# Swapping side chains on a nanobody against a DUF2171 protein

The starting design is a nanobody modelled against a DUF2171 domain-containing protein from Burkholderiaceae, lying across the target's strands and neighboring loops. All structures and binding effects here are inferred by computation, not observed.

Target: MNCKPGDLAITTTRGRSIDVATPGILGRVVEVVRAASSHEVFVSTAGARFQFTGTSPAWVVKSRDLLPWKSGAGPNAGQVHFFHERPVQDAVLLPLGGVPVHDEQHDEVPA

Starting nanobody, numbered sequentially rather than by an antibody scheme: EVQLVESGGGLVQAGGSLRLSCVASGINIKNHVLAWYRQPPGNERDWVATIYRRVTVYADSVKGRFTVSRDNAKNTLYLQMNSLEPEDTATYYCWDYHGIIWGQGTLVTVSS

Computed backbone of the complex, before any changes:
């Protein structure tokens, strides 16, 4: 596993041969929330219900931007919907390190 | 007021190089996640590169040709573009994840 809950990460293949089905999902900055559960259902901003069916390790991620997700199956197959949270394979997440939320002026270095 | 201002765009022949700048004001970029995006004419905005502290990440289409960097003292983000191709023609935008803010863009035109 590349990530842990609380990580800020970016979606990238880093030149590896990893298929990602959703146009526009790469280059997204996300916060890793928790491990994704098999068969977990996510609801888009438009109310569409997508089910996570992946067998590879994955995380539920969120972002300040909406995240695209293209369904591979079911009544929404081939459609791209937008989500506040969605699952993303661990293999396409690169941790950026640290907690990004509270605009800290200094990296650390105690007085 | 937070602003990002891109500059350095222009017309360049294929195989050439160009360096873009993005000057930030109203924020300190040191601990921000910053990125370059580009929008080719008539197309959607594409991710180019992201930088956070010492970590740099590139879209596959520009890896090895483009280098993102920053100068914290000048509060400026840079994009060095080498071996330019006509497909690199686009308006280039810098972006700050924390403020969800874009610059106005700088046009890069690569002629064959």
């Amino acid at each position: 596993m590349n990530c842990k809950p609380g990580d800020l990460a970016i979606t990238t293949t880093r030149g590896r041969s990893i298929d990602v089905a959703t146009p526009g999902i790469l280059g997204r900055v996300v916060e890793v929330v928790r491990a994704a559960s098999s068969h977990e259902v996510f609801v888009s901003t438009a109310g569409a219900r997508f089910q996570f069916t992946g067998t590879s390790p994955a995380w539920v991620v969120k972002s300040r931007d909406l995240l695209p997700w293209k369904s591979g199956a079911g009544p929404n197959a081939g459609q791209v919907h937008f989500f506040h949270e969605r699952p993303v394979q661990d293999a396409v997440l690169l941790p950026l390190g640290g907690v990004p939320v509270h605009d800290e002026q200094h990296d650390e270095v105690p007085a | 007021e937070v602003q990002l201002v891109e500059s350095g765009g222009g017309l360049v022949q294929a195989g050439g190089s160009l360096r873009l700048s993005c000057v930030a004001s109203g924020i300190n970029i040191k601990n921000h996640v910053l990125a370059w995006y580009r929008q080719p004419p008539g197309n959607e905005r594409d991710w180019v590169a992201t930088i956070y502290r010492r970590v740099t990440v590139y879209a596959d289409s520009v890896k090895g040709r483009f280098t993102v960097s920053r100068d914290n003292a000048k509060n400026t983000l840079y994009l060095q573009m080498n071996s330019l191709e006509p497909e690199d023609t686009a308006t280039y935008y810098c972006w700050d994840y924390h403020g969800i803010i874009w610059g106005q863009g700088t046009l890069v035109t690569v002629s064959s």

The binder's Trp47, Thr50 and Val57 gather around target Ile10, while its Val33, Tyr52 and Val55 rest on target Leu96. Framework Asp60 hydrogen-bonds to the target's Thr13 and Gly15 backbone, and CDR3 meets target Val29 and Arg64. Each variant is built on and compared with the incumbent, the best design so far.

## Y52H + V55Q + V57I + I100R

Q: What do three CDR2 swaps and a CDR3 arginine do?

A: Predicted affinity increases, and this variant becomes the incumbent. His52 and Gln55, whose predecessors only packed against target Leu96, hydrogen-bond to the backbone of target Gly97 and Pro95, respectively. Ile57 keeps valine's contacts with target Ile10 and Thr12. Arg100 adds a salt bridge to target Asp65, though it lies near the like-charged Arg64, which binder Tyr97 and His98 release. The new polar bonds plausibly help, but no swap is isolated.

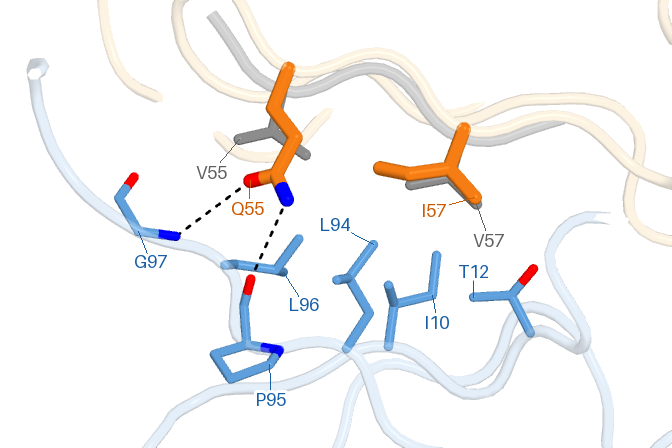
V57I and V55Q (old side chains gray, new orange) near target Ile10, Thr12, Pro95 and Leu96 (blue). Each close-up shows one of several predicted models, with close polar atoms joined by dashes; only those that persist from model to model count as bonds in the text.

## N31T + R54K + Y97H + R100Y

Q: How does changing all three CDRs play out?

A: Predicted affinity holds level, and the incumbent stays. Binder positions 31 and 54 make no lasting contact. His97 keeps tyrosine's contact with target Val29 but loses Leu8. Tyr100 replaces the salt bridge to target Asp65 with a hydrogen bond, suggesting that charge is not essential here.

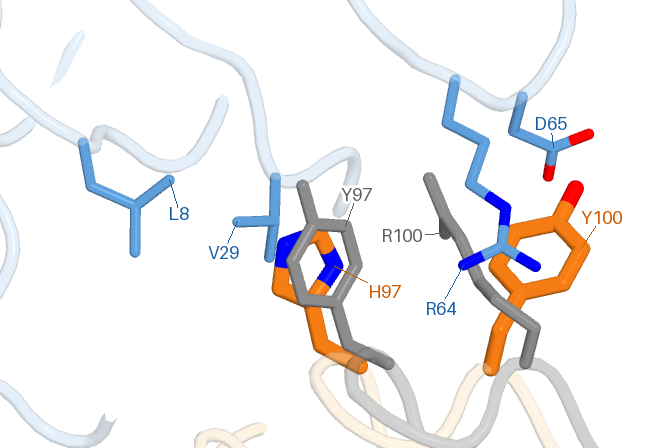
R100Y and Y97H with target Leu8, Val29, Arg64 and Asp65.

## N31E + R54K

Q: What follows from an acid in CDR1 and a lysine in CDR2?

A: The pair is computed to be neutral and is not kept. Neither position engages the target steadily, before or after, although binder Tyr97 regains contact with target Arg64.

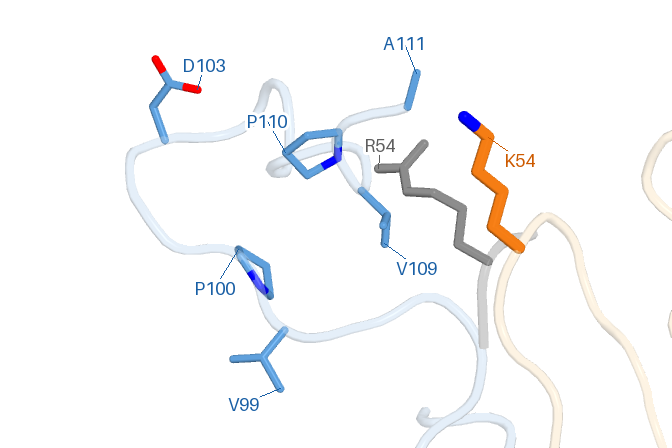
R54K with target Val99, Pro100 and Asp103.

## N31H + H52Q + R53H + R100T

Q: How do these four polar replacements fare?

A: Predicted affinity decreases sharply. Gln52 preserves the bond to target Gly97, residue 53 moves from target Gly98 to Val99, and residue 31 stays clear. Thr100 hydrogen-bonds to target Arg64 but gives up Asp65. That loss may matter, though the four swaps cannot be separated.

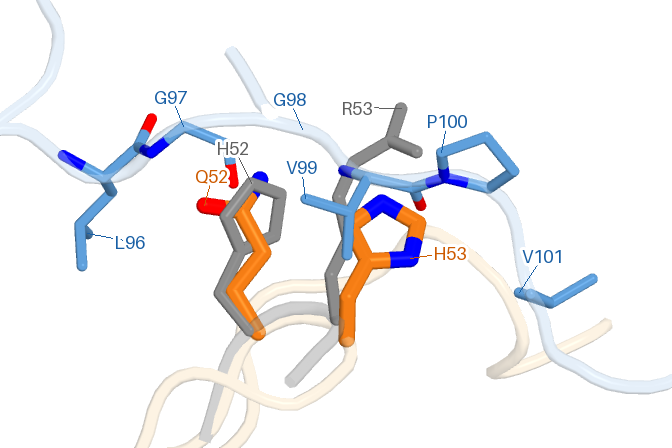
R53H and H52Q near target Leu96 through Val99, with the old binder overlaid on the new pose.

## K30S + I57L

Q: What about a CDR1 serine with an isomeric swap in CDR2?

A: The combination is computed to be strongly unfavorable. Binder position 30 has no steady contact either way. Leu57 keeps target Ile10 but trades Thr12 for Leu94. The binder shifts, breaking both Asp60 hydrogen bonds and the one from Gln55 to target Pro95. Leucine branches farther from the backbone than isoleucine and may fit this spot poorly.

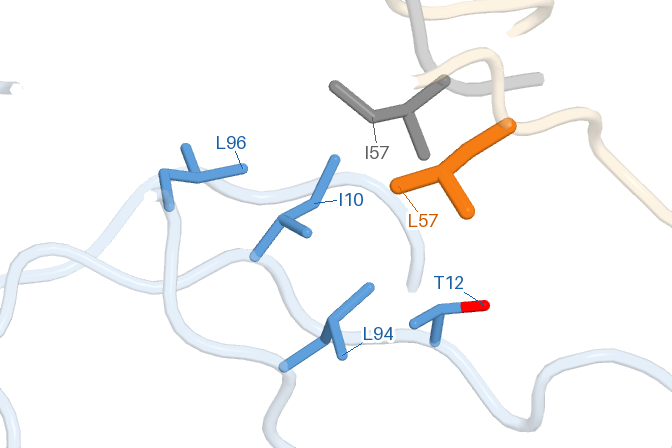
I57L with target Ile10, Thr12, Leu94 and Leu96.

## R53H

Q: What does histidine at CDR2 position 53 do alone?

A: Predicted affinity is essentially unchanged, so arginine stays. Arg53 rests on target Gly98, whereas histidine only grazes Gly97 through Val99; binder Trp95 gains contact with target Val29. This swap alone seems unlikely to explain the earlier four-swap decline.

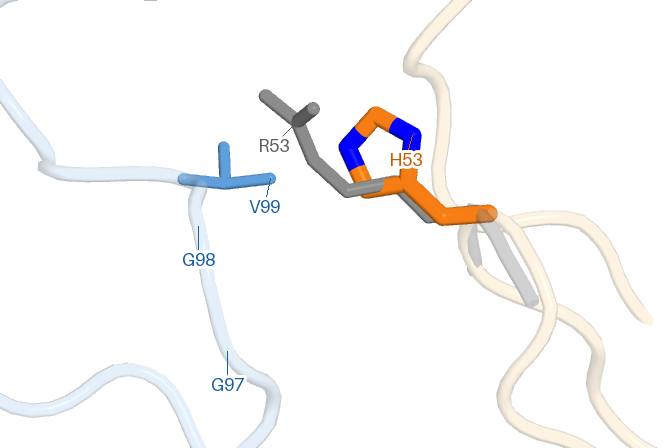
R53H beside target Gly97, Gly98 and Val99, with the old binder overlaid on the new pose.

## T56L

Q: What happens when a CDR2 threonine becomes leucine?

A: The swap is computed to be favorable and joins the incumbent. Neither side chain touches the target consistently, so contacts do not explain the gain.

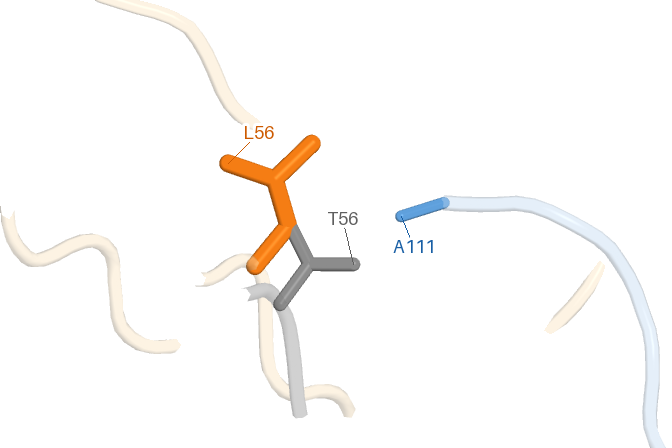
T56L with target Ala111.

## Q55V + R100Y

Q: How does valine at 55 combine with tyrosine at 100?

A: Predicted affinity decreases steeply. Val55 cannot make glutamine's side-chain hydrogen bonds to the backbone of target Pro95 and Gly97, and it leaves Leu96 for Val99. Tyr100 lies against target Arg64 without bonding to Asp65. In the shifted pose, binder His52 switches its bond from target Gly97 to Leu96, and binder Asp60 loses target Gly15. Since Tyr100 was tolerated earlier, suspicion falls on Q55V, without proof.

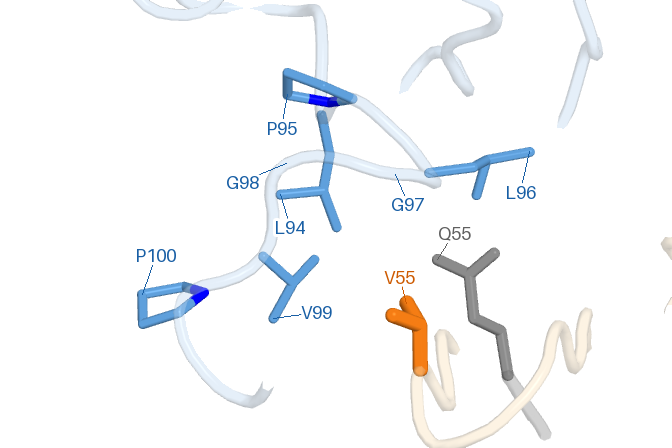
Q55V along target Pro95 through Val99.

## R53L + Y97S

Q: What comes of leucine in CDR2 and serine in CDR3?

A: Together they are computed to be very unfavorable. Like the arginine it replaces, Leu53 only skims the target. Ser97 loses tyrosine's packing on target Leu8 and Val29, and the pose moves. Uncovering that hydrophobic patch is the likelier cost.

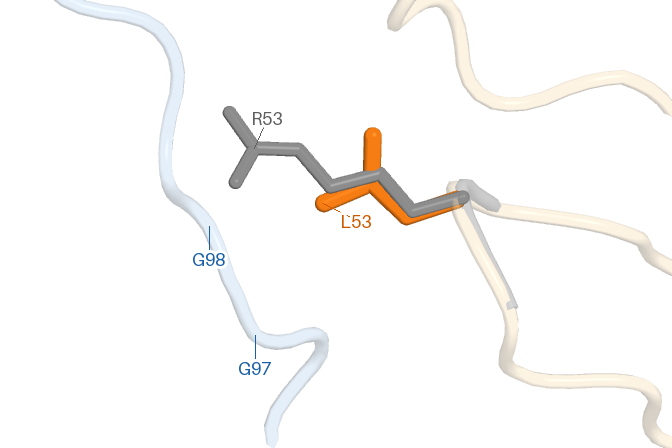
R53L near target Gly97 and Gly98, with the old binder overlaid on the new pose.

## N28T + H32R

Q: What is the effect of two CDR1 swaps?

A: Predicted affinity increases, and both carry forward in the new incumbent. The binder resettles, yet neither position contacts the target steadily before or after, leaving the cause unclear.

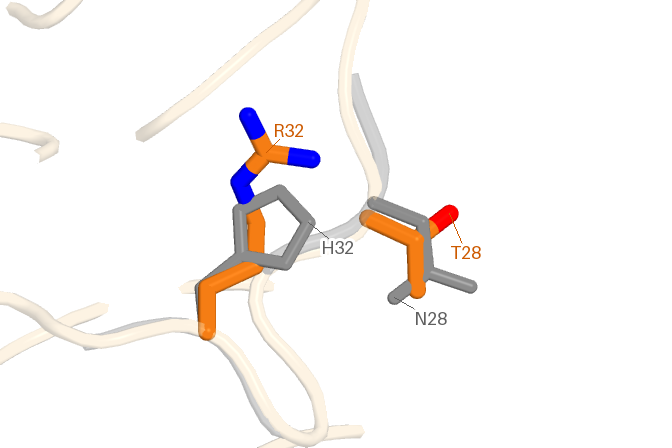
N28T and H32R, with the old binder overlaid on the new pose and no target residue near enough to draw.

## N31E + I51L + Y97K + R100V

Q: How does a set that relocates CDR3's positive charge perform?

A: There is a large decrease in predicted affinity. Binder positions 31 and 51 remain out of contact. Lys97 loses target Leu8 but hydrogen-bonds to Ser63 and the Val29 backbone and forms a salt bridge with Asp65, while Val100 scarcely reaches Arg64 or Asp65. As the pose shifts, binder Val33 leaves target Leu96 for Val29, and binder Gln55 releases target Pro95. The new bonds apparently cannot offset these losses.

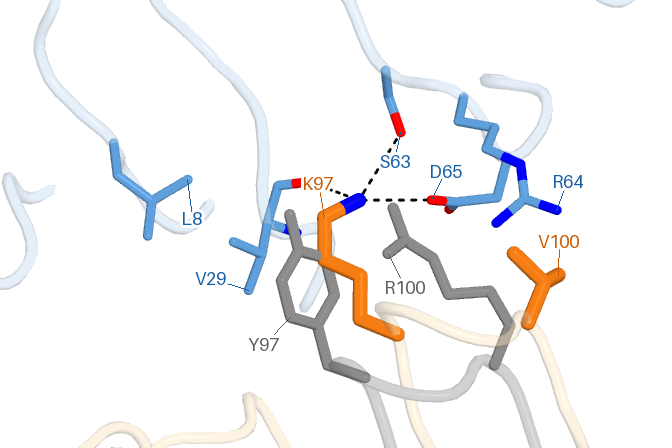
Y97K and R100V with target Leu8, Val29, Ser63, Arg64 and Asp65.

## I57H

Q: What does histidine do at CDR2 position 57?

A: It is computed to be highly unfavorable. Isoleucine packs against target Ile10 and Thr12, but with histidine no reliable binding geometry emerges. A flat, polar ring probably suits this spot poorly.

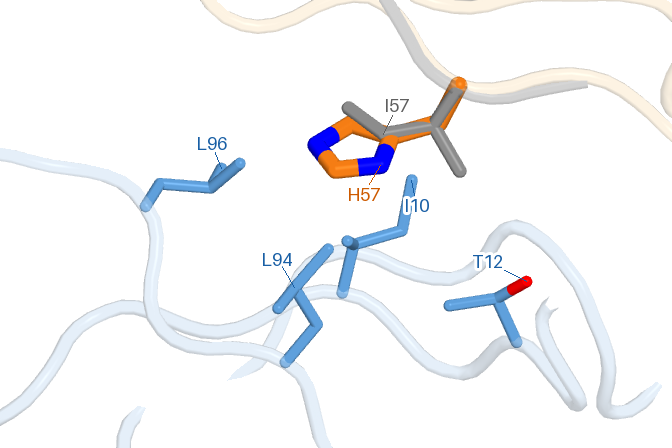
I57H, overlaid on the earlier design's pose, with target Ile10, Thr12, Leu94 and Leu96.

## R53T + R100S

Q: What if two arginines become small hydroxyl residues?

A: Predicted affinity decreases. Thr53 loses arginine's packing and backbone hydrogen bond at target Gly98. Ser100 bonds to target Arg64 but abandons Asp65. The binder moves, and new backbone bonds from its Tyr97 and His98 to target Arg64 seem insufficient compensation.

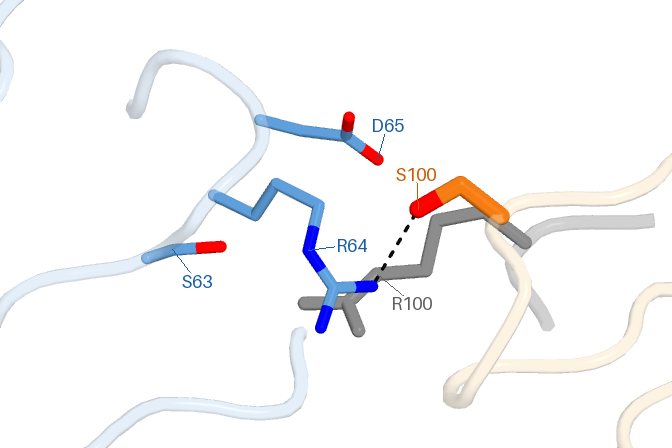
R100S with target Ser63, Arg64 and Asp65.

## T50H + R53K + Y97F + R100T

Q: Where do two swaps each in CDR2 and CDR3 lead?

A: Predicted affinity decreases markedly. The original residues touch target Ile10, Gly98, Leu8 with Val29, and Arg64 with Asp65, respectively. The variant cannot be placed with confidence, so its contacts are unknown and no single swap can be blamed.

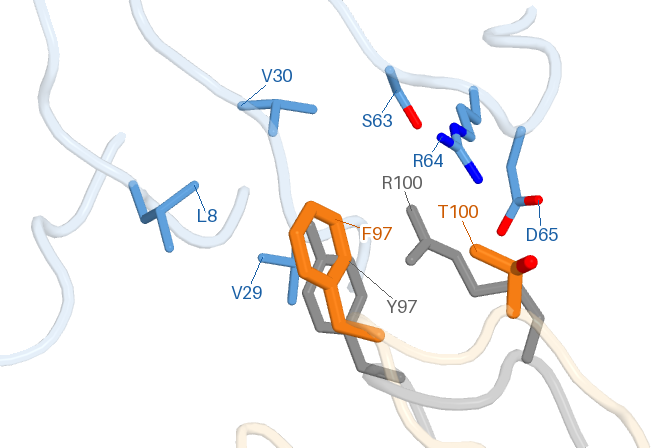
Y97F and R100T with target Leu8, Val29, Arg64 and Asp65.

## N31G

Q: What does removing a CDR1 side chain do?

A: The swap is computed to make little difference and is not adopted. Asn31 has no steady partner, and Gly31 merely brushes target Pro100 in a shifted pose.

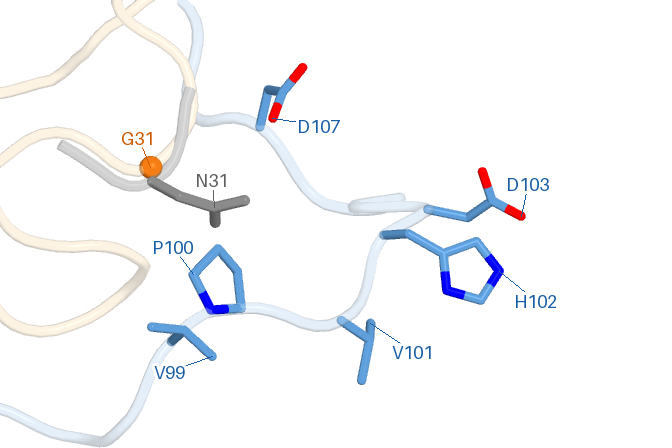
N31G near target Val99, Pro100 and Val101.

## T50I

Q: How does isoleucine compare with threonine at CDR2 position 50?

A: Predicted affinity decreases substantially. Threonine touches target Ile10; isoleucine also reaches Val29 and Leu96. However, the pose shifts, and the binder's Trp47, Gln55 and Ile57 lose target Leu26, Pro95 and Thr12, respectively, while finding other contacts. The extra bulk may push these neighbors out of place.

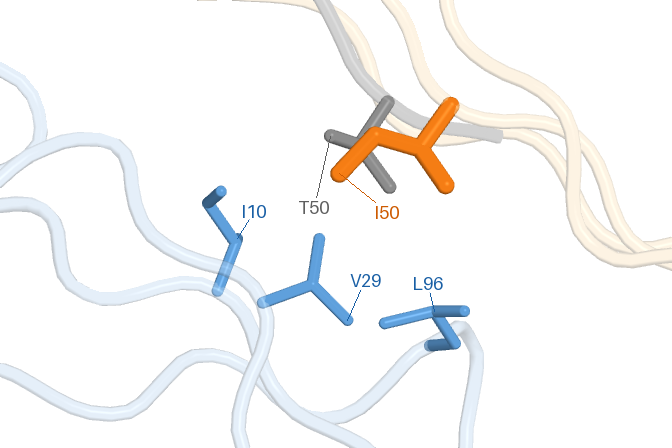
T50I with target Ile10, Val29 and Leu96.

## The final design

The best design carries N28T + H32R + Y52H + V55Q + T56L + V57I + I100R. Its interface is confidently modelled, and its predicted affinity is far above that of the start.

Final nanobody: EVQLVESGGGLVQAGGSLRLSCVASGITIKNRVLAWYRQPPGNERDWVATIHRRQLIYADSVKGRFTVSRDNAKNTLYLQMNSLEPEDTATYYCWDYHGRIWGQGTLVTVSS

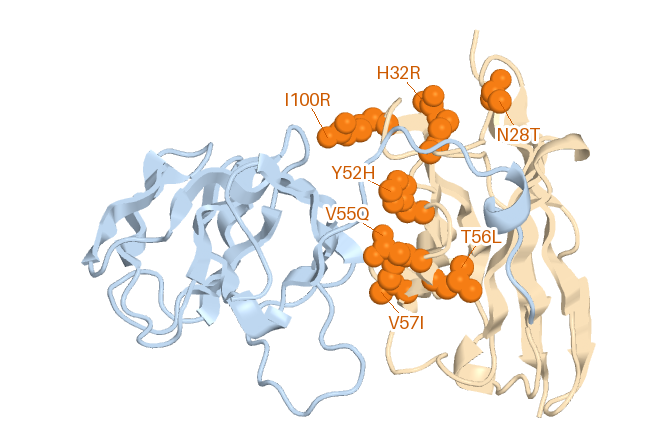
The final complex, target pale blue and binder pale orange, with side chains that differ from the start as orange spheres.

## What this target wants

Around target Ile10, the predictions favor closely fitted packing: binder Trp47, a small Thr50 and a β-branched Ile57, with Asp60 bonding to target Thr13 and Gly15. Along target Pro95 through Gly98, they favor polar side chains that can reach the backbone, such as binder Gln55 and Arg53, with Val33 and His52 against target Leu96.

In CDR3, they favor a ring at 97 over target Val29 and a long side chain at 100 that bonds to target Asp65, though neither position was changed alone. Binder position 31 appears tolerant, while Thr28, Arg32 and Leu56 accompany predicted gains that contacts leave unexplained.

The predictions argue most directly against isoleucine at 50 and histidine at 57. Less certainly, they discourage leucine at 57, valine at 55, serine or lysine at 97, and short side chains at 100.